# Side-chain substitutions in a minibinder against 4-hydroxybenzoyl-CoA thioesterase

The surface covered by this binder consisted mostly of β-strands: an exposed strand edge offering backbone hydrogen bonds, and beside it a hydrophobic patch bordered by lysine and arginine. It belonged to 4-hydroxybenzoyl-CoA thioesterase from Burkholderiales. The 67-residue minibinder paired its first strand with that edge and laid its first two helices, with their connecting loop, across the patch.

Target sequence: MNQETVYRIDVQFGDCDPAGIVFFPNFSRWMDAASHDYFIQRGLPPWREMPMLPHCVGAPLLEIHTRFHTSATYGERLTAYTCIDEWKGKVFIQRHRIMRGDTLICEGRETRALCVKQSDGRLKAVVVPEFIRAACDGAASLAPSERSLS

Starting binder sequence: GKKRVLVWEVTVIDMANIAFFDEEDRKELLKIVLKDVPFLKEEVEEALREATTAIYKSAKWEEVEEQ

Co-folded model of the target and the binder:
């Protein structure tokens, strides 16, 4: 299992409906931010600056499945834990757990396609290069003395 | 022991994003998505024609372990 990244969320008043409950699409907004942040924390540059992948614009969402376990309100601090679940060629699966302390708020499974922009403005899906997969899967094993770190 | 909680599930298929891909990739990516939700085939195909989003919502009781 690759390491989870941590993305911190401060729930704002404007993220909530009039009853003070987080308006549920904001969990998707936070998962989207956590998805991008995951790759940055793995040491990859922004998608548009990706070396060896010219014209890369990102990994747009194709599908998200979200399970809502409990509500959250403004003023709460949440933590999104994100990892890669599976590489599927041009597509990959990310999983998110959004927690308030030890309480599971919601969880998500995102399917995304890595793409480049063509000259006509259309997107073209590309196989995720090995250097990207390696940065995500093997980052913890790069140190010669990883045994003392685990 | 165990208790029951109501879990809300939302599945969103972003056909608007898929529509930005060229035709060959749209077919391939759609096939990948439909393996996850084969029961939504007609809804997904309609959303692609309209460049819209297919949304599926459900709620179910699940058993969870108490702390």

Nothing here was measured experimentally; all structures and binding effects were computational predictions. Each round compared one substitution in the binder with the reference, meaning the best design up to that point.

## Round 1: V7Y

Binder V7, on the first strand, rested against target R67 and H69 and was replaced by tyrosine. Predicted affinity decreased relative to the starting design, which remained the reference. The variant could not be placed reliably on the target, so it is only a guess that the ring was too bulky.

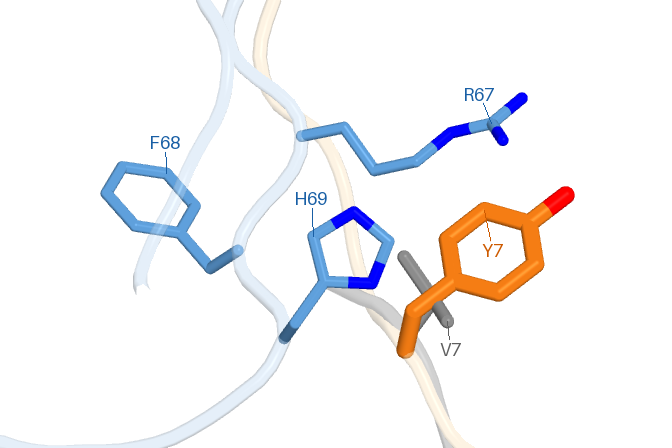
V7Y beside target R67, F68 and H69, with the old side chain in gray, the new one in orange and target residues in blue. In every panel, a dashed line is a polar contact in that particular model; the description keeps to bonds found in a majority of the models.

## Round 2: W8P

Proline replaced binder W8, which lay against target F68 and hydrogen-bonded to its backbone. All told, the variant was predicted to bind about as well as the reference and was not kept. P8 preserved both interactions. Proline lacks an amide hydrogen, so this position presumably bonded through its carbonyl.

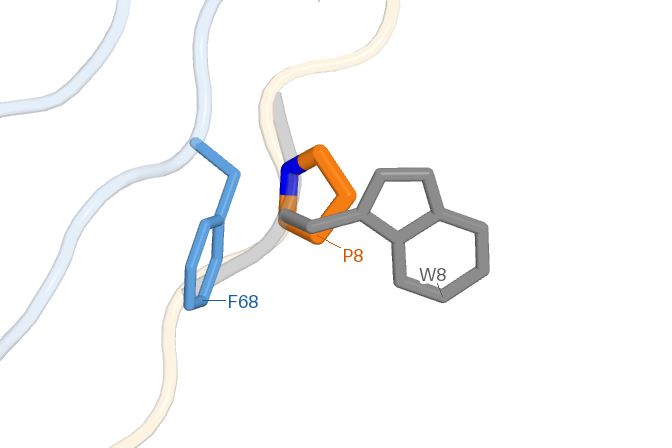
W8P next to target F68.

## Round 3: D14W

Binder D14, whose backbone paired with target L62 at the end of the first strand, became tryptophan. Variant and reference were expected to bind about equally, and D14 stayed. The indole added packing against target L61 and L62 while the backbone bond persisted. Binder D36 lost its salt bridge to target R109, and the extra contact surface brought no evident net benefit.

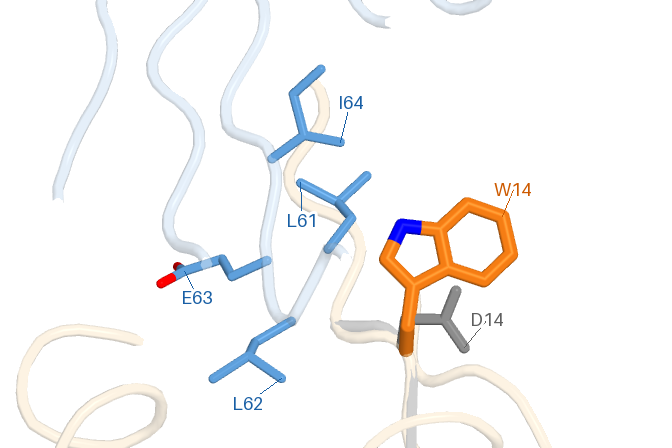
D14W with target L61, L62, E63 and I64.

## Round 4: E28Y

Binder E28, on the second helix, formed a salt bridge with target K90. When E28Y was modeled, the complex was strongly destabilized, and the substitution was dropped. No dependable binding arrangement emerged. Tyrosine cannot supply a negative charge to the lysine, which may explain the loss, although its bulk could also have mattered.

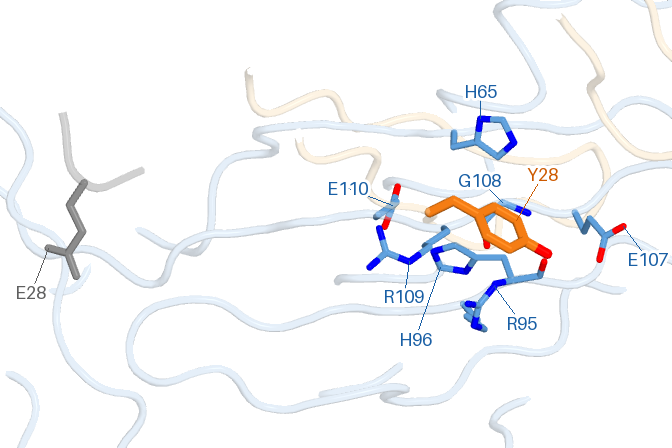
E28Y, with the variant laid onto the earlier design's pose, and target H65, R95, H96 and E107 through E110.

## Round 5: F20Q

Glutamine replaced binder F20, a first-helix residue that touched target L123 and shared a backbone hydrogen bond with it. Predicted affinity increased, and this variant became the reference. Q20 kept both interactions, so the local contacts did not explain the gain. Possibly a polar side chain suited a partly exposed position better than an aromatic ring.

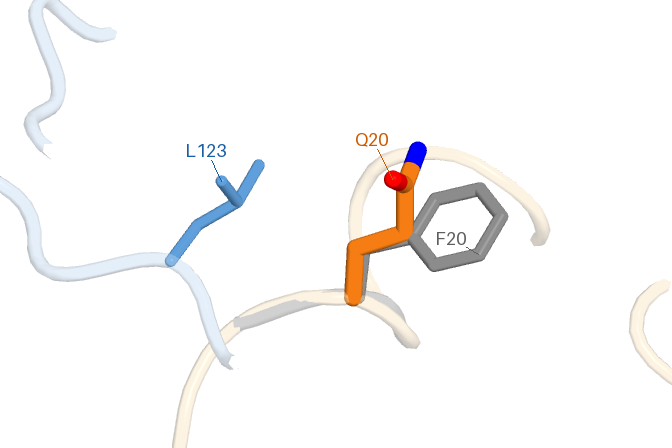
F20Q next to target L123.

## Round 6: W8P

With Q20 in place, binder W8, still packed and backbone-bonded to target F68, was again changed to proline. All told, the variant was predicted to bind more strongly, and the reference now carried F20Q and W8P.

P8 again held the same contacts. Proline may have helped by fixing the backbone in a shape suited to pairing, but it had been neutral in round 2, so any such benefit apparently depended on the rest of the sequence.

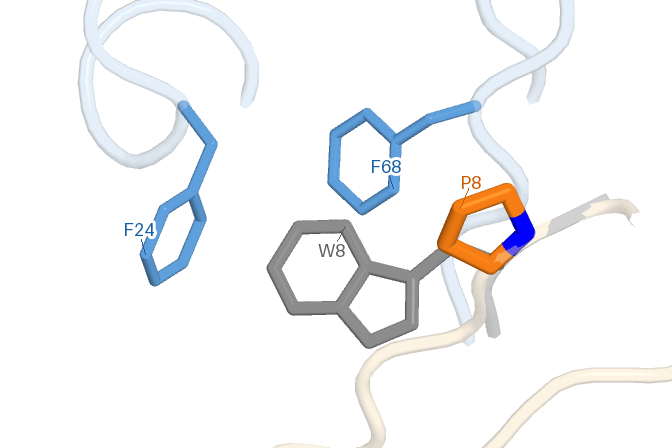
W8P with target F24 and F68.

## Round 7: F21D

Binder F21 reached from the loop between the helices to nestle among target P60, C115, L123, K124 and A125. It was changed to aspartate. Against the reference, the variant was computed to bind more weakly and was set aside.

D21 left that pocket for a salt bridge with target R122, and binder A19 and Q20 lost their hydrogen bonds to target R122 and L123. The new charge pair probably could not repay the lost hydrophobic burial and neighboring bonds.

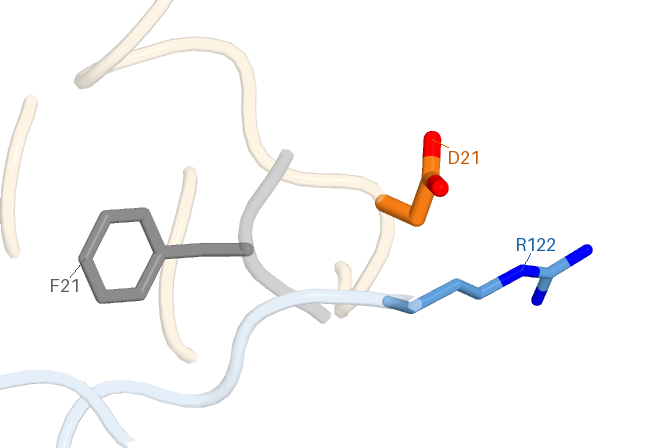
F21D near target R122, with the old binder laid onto the new pose.

## Round 8: V10L

Binder V10 contacted target F24 and F68 and paired with the backbone of target T66. When V10L was modeled, the complex was destabilized, so valine stayed. Leucine had the same partners, leaving the cause unclear. Valine's β-branched shape favors strands, and its shorter reach may have fitted the aromatic rings better.

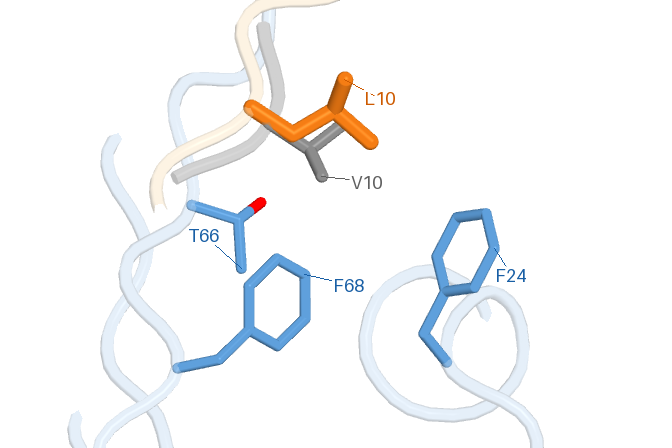
V10L with target F24, T66 and F68.

## Round 9: I13F

Binder I13, on the first strand, only grazed target L62 and E63 in the reference. Following its replacement by phenylalanine, predicted affinity increased greatly, and I13F joined F20Q and W8P in the reference.

F13 lay against target E63, and binder V33 gained packing with target L62 and E63. The broad ring plausibly covered the glutamate's aliphatic stem. Binder D36 also no longer sat close to target E63, which may have eased charge repulsion.

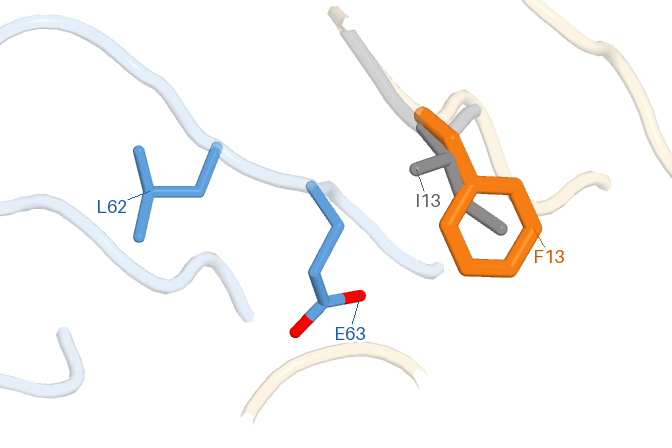
I13F beside target L62 and E63.

## Round 10: F13Q

Binder F13, lying against target E63, was next changed to glutamine. All told, the variant was predicted to bind far more weakly, and F13 was retained. Its placement was too uncertain to read contacts from. Since both isoleucine and glutamine trailed phenylalanine, the position seemed to favor a large, flat, nonpolar face.

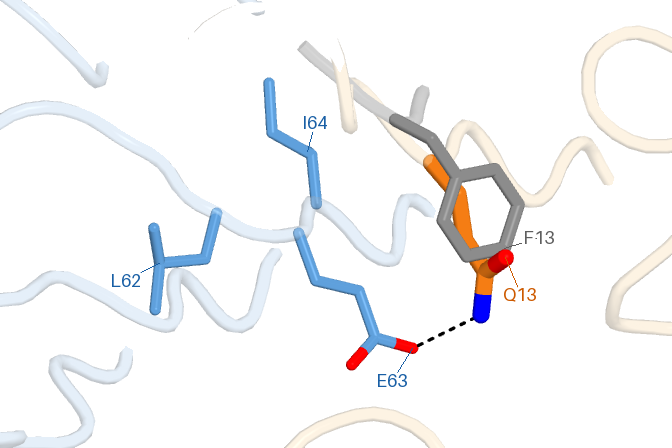
F13Q with target L62, E63 and I64.

## Round 11: E9S

Serine replaced binder E9, which stretched along target H65 and R67 and formed a salt bridge with the arginine. Compared with the reference, the variant was expected to bind much more weakly and was discarded.

S9 still touched target R67 but lost the salt bridge and the H65 contact. Binder V7 and V12 also lost packing, suggesting that so short a side chain left the strand less well seated.

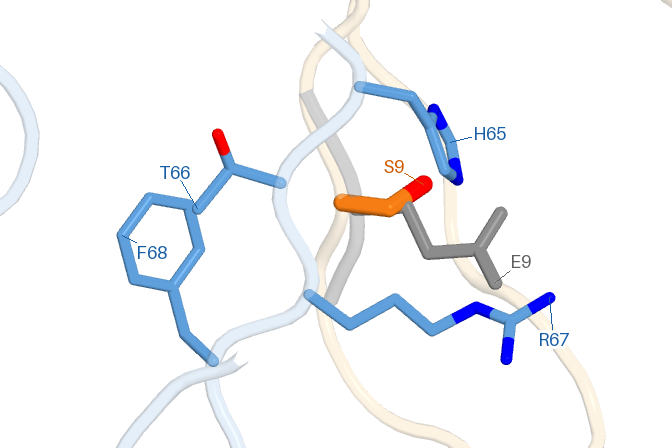
E9S with target H65, T66, R67 and F68.

## Round 12: A19M

Binder A19, in the first helix, hydrogen-bonded through its backbone to target R122. When A19M was modeled, the complex was severely destabilized, and alanine stayed. M19 made no lasting contact with the target. The larger side chain may have shifted the helix enough to break the backbone's bond.

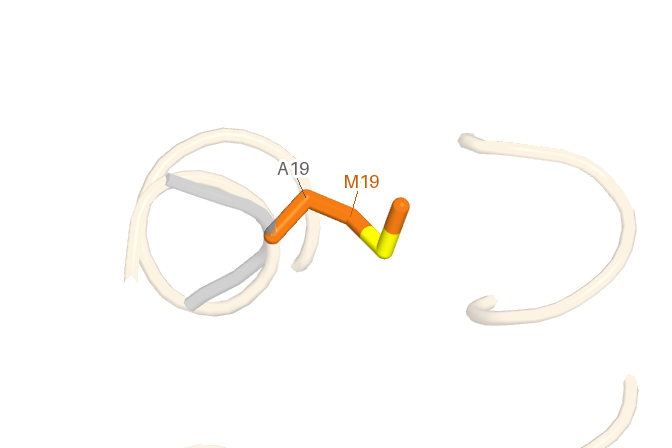
A19M, with no target residue close enough to be drawn.

## Round 13: A47G

Binder A47, in the third helix, had no persistent contact with the target. Following its replacement by glycine, predicted affinity fell sharply, and the reference was unchanged. G47 did not engage the target either, so direct contacts offered no explanation. Glycine's flexibility disfavors helices and may have loosened the fold supporting the binding face.

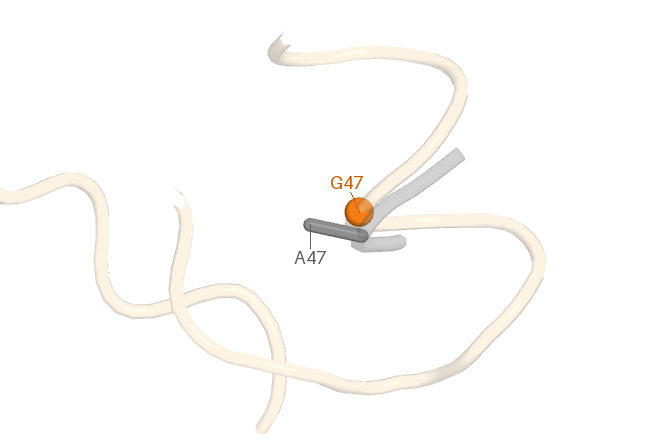
A47G, with no target residue near enough to appear.

## Round 14: E9Y

Binder E9, with its packing against target H65 and R67 and its salt bridge to the latter, became tyrosine. All told, the variant was predicted to bind much like the reference and was not adopted. Y9 covered both target residues without a salt bridge. Read alongside serine, this suggested that reach mattered more here than charge.

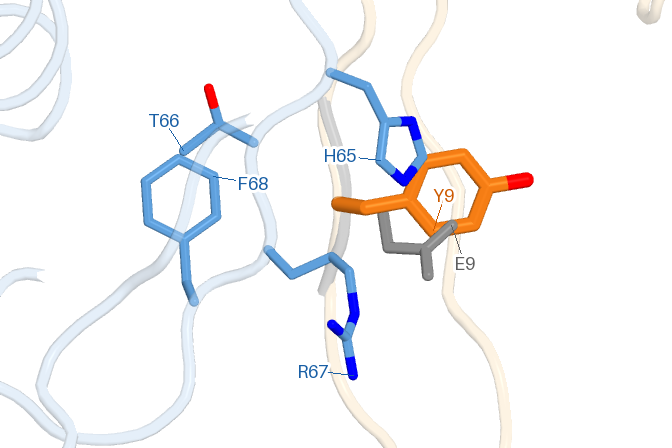
E9Y with target H65, T66, R67 and F68.

## Round 15: R26Q

Binder R26, on the second helix, held its positive charge near target R122 and was changed to glutamine. Variant and reference were computed to bind about the same, and R26 stayed. Neutral Q26 only brushed the target arginine. The repulsion it removed had probably been mild, as is common between flexible, solvated side chains.

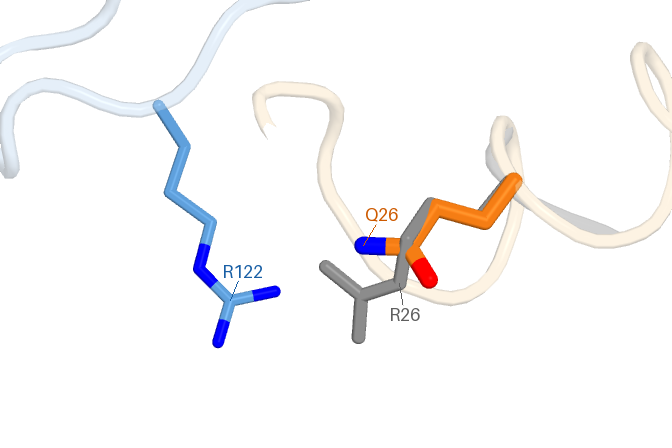
R26Q near target R122.

## Round 16: D14N

Asparagine replaced binder D14, the backbone partner of target L62. When this was modeled, the complex was essentially unaffected, and the reference stood. N14 kept the backbone bond, as tryptophan had, so the position appeared to contribute mainly through its main chain.

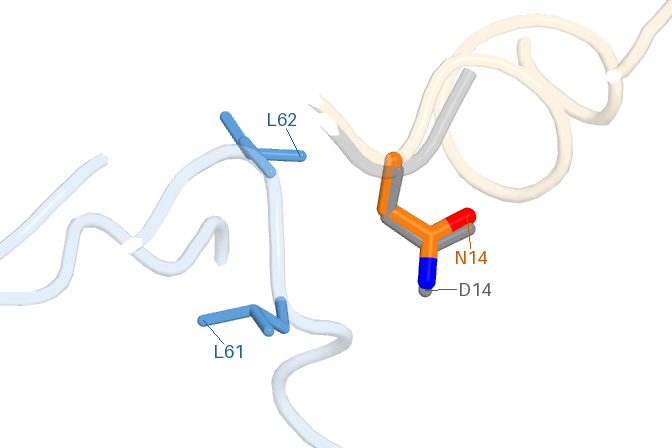
D14N beside target L61 and L62.

## Round 17: E9H

Binder E9, still spanning target H65 and R67 and charge-paired with R67, was changed to histidine. Predicted affinity was maintained, and glutamate was kept. H9 lay against both residues and hydrogen-bonded to target H65, while binder T11 lost its own bond to that residue. Once more, a side chain large enough to span the pair seemed sufficient.

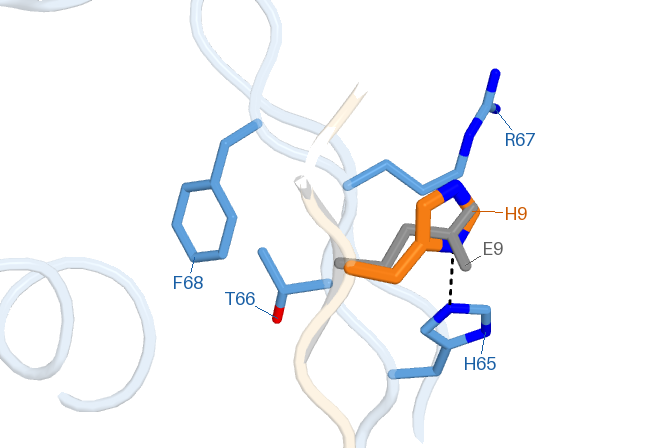
E9H with target H65, T66, R67 and F68.

## Round 18: L29A

Binder L29, on the second helix, leaned on target L62 and A113 and was trimmed to alanine. All told, the variant was predicted to bind little differently, and the reference kept leucine.

A29 scarcely reached target L62, and binder F13 lost its packing against target E63. Why these losses were tolerated was unclear, but they suggested that the E63 contact alone did not account for phenylalanine's advantage.

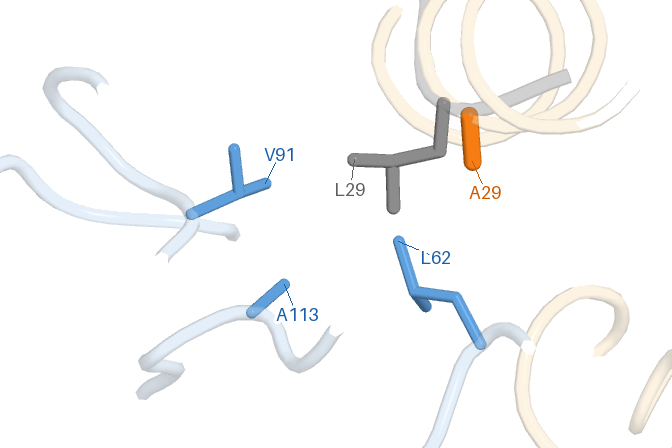
L29A with target L62, V91 and A113.

## The final design and what the target favored

The best design carried W8P, I13F and F20Q. It was predicted to bind far better than the starting design, with a confidently modeled interface.

Final binder sequence: GKKRVLVPEVTVFDMANIAQFDEEDRKELLKIVLKDVPFLKEEVEEALREATTAIYKSAKWEEVEEQ

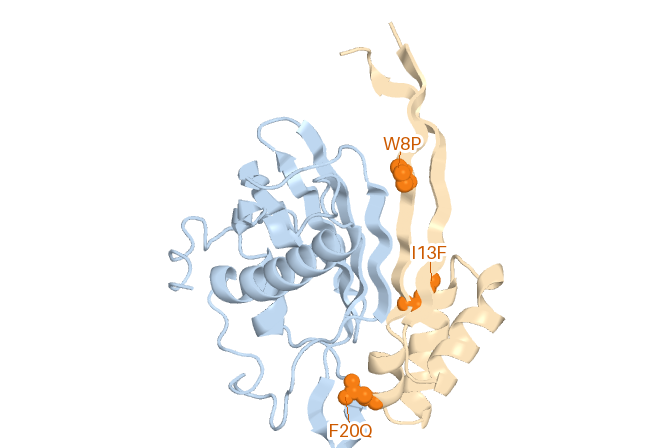
The whole final complex, with the target in pale blue, the binder in pale orange and the side chains that differ from the start as orange spheres.

The predictions favored a binder strand whose positions 8, 10, 12 and 14 paired with the backbone of target F68, T66, I64 and L62. Along that strand they preferred valine at 7 and 10, proline at 8 once Q20 was present, and phenylalanine at 13. Position 9 did best with enough reach to cover target H65 and R67, charged or not, while 14 accepted very different side chains.

Beyond the strand, they favored small alanine at binder position 19, polar glutamine at 20, a hydrophobic ring at 21 in the pocket around target P60, C115 and L123, and glutamate at 28 facing target K90. Binder positions 26 and 29 tolerated the substitutions tried.

The predictions argued against extra bulk at binder positions 7, 10 and 19, a very short side chain at 9, a flexible polar one at 13, an acid at 21, an aromatic in place of the acid at 28, and glycine at 47, in a helix away from the interface.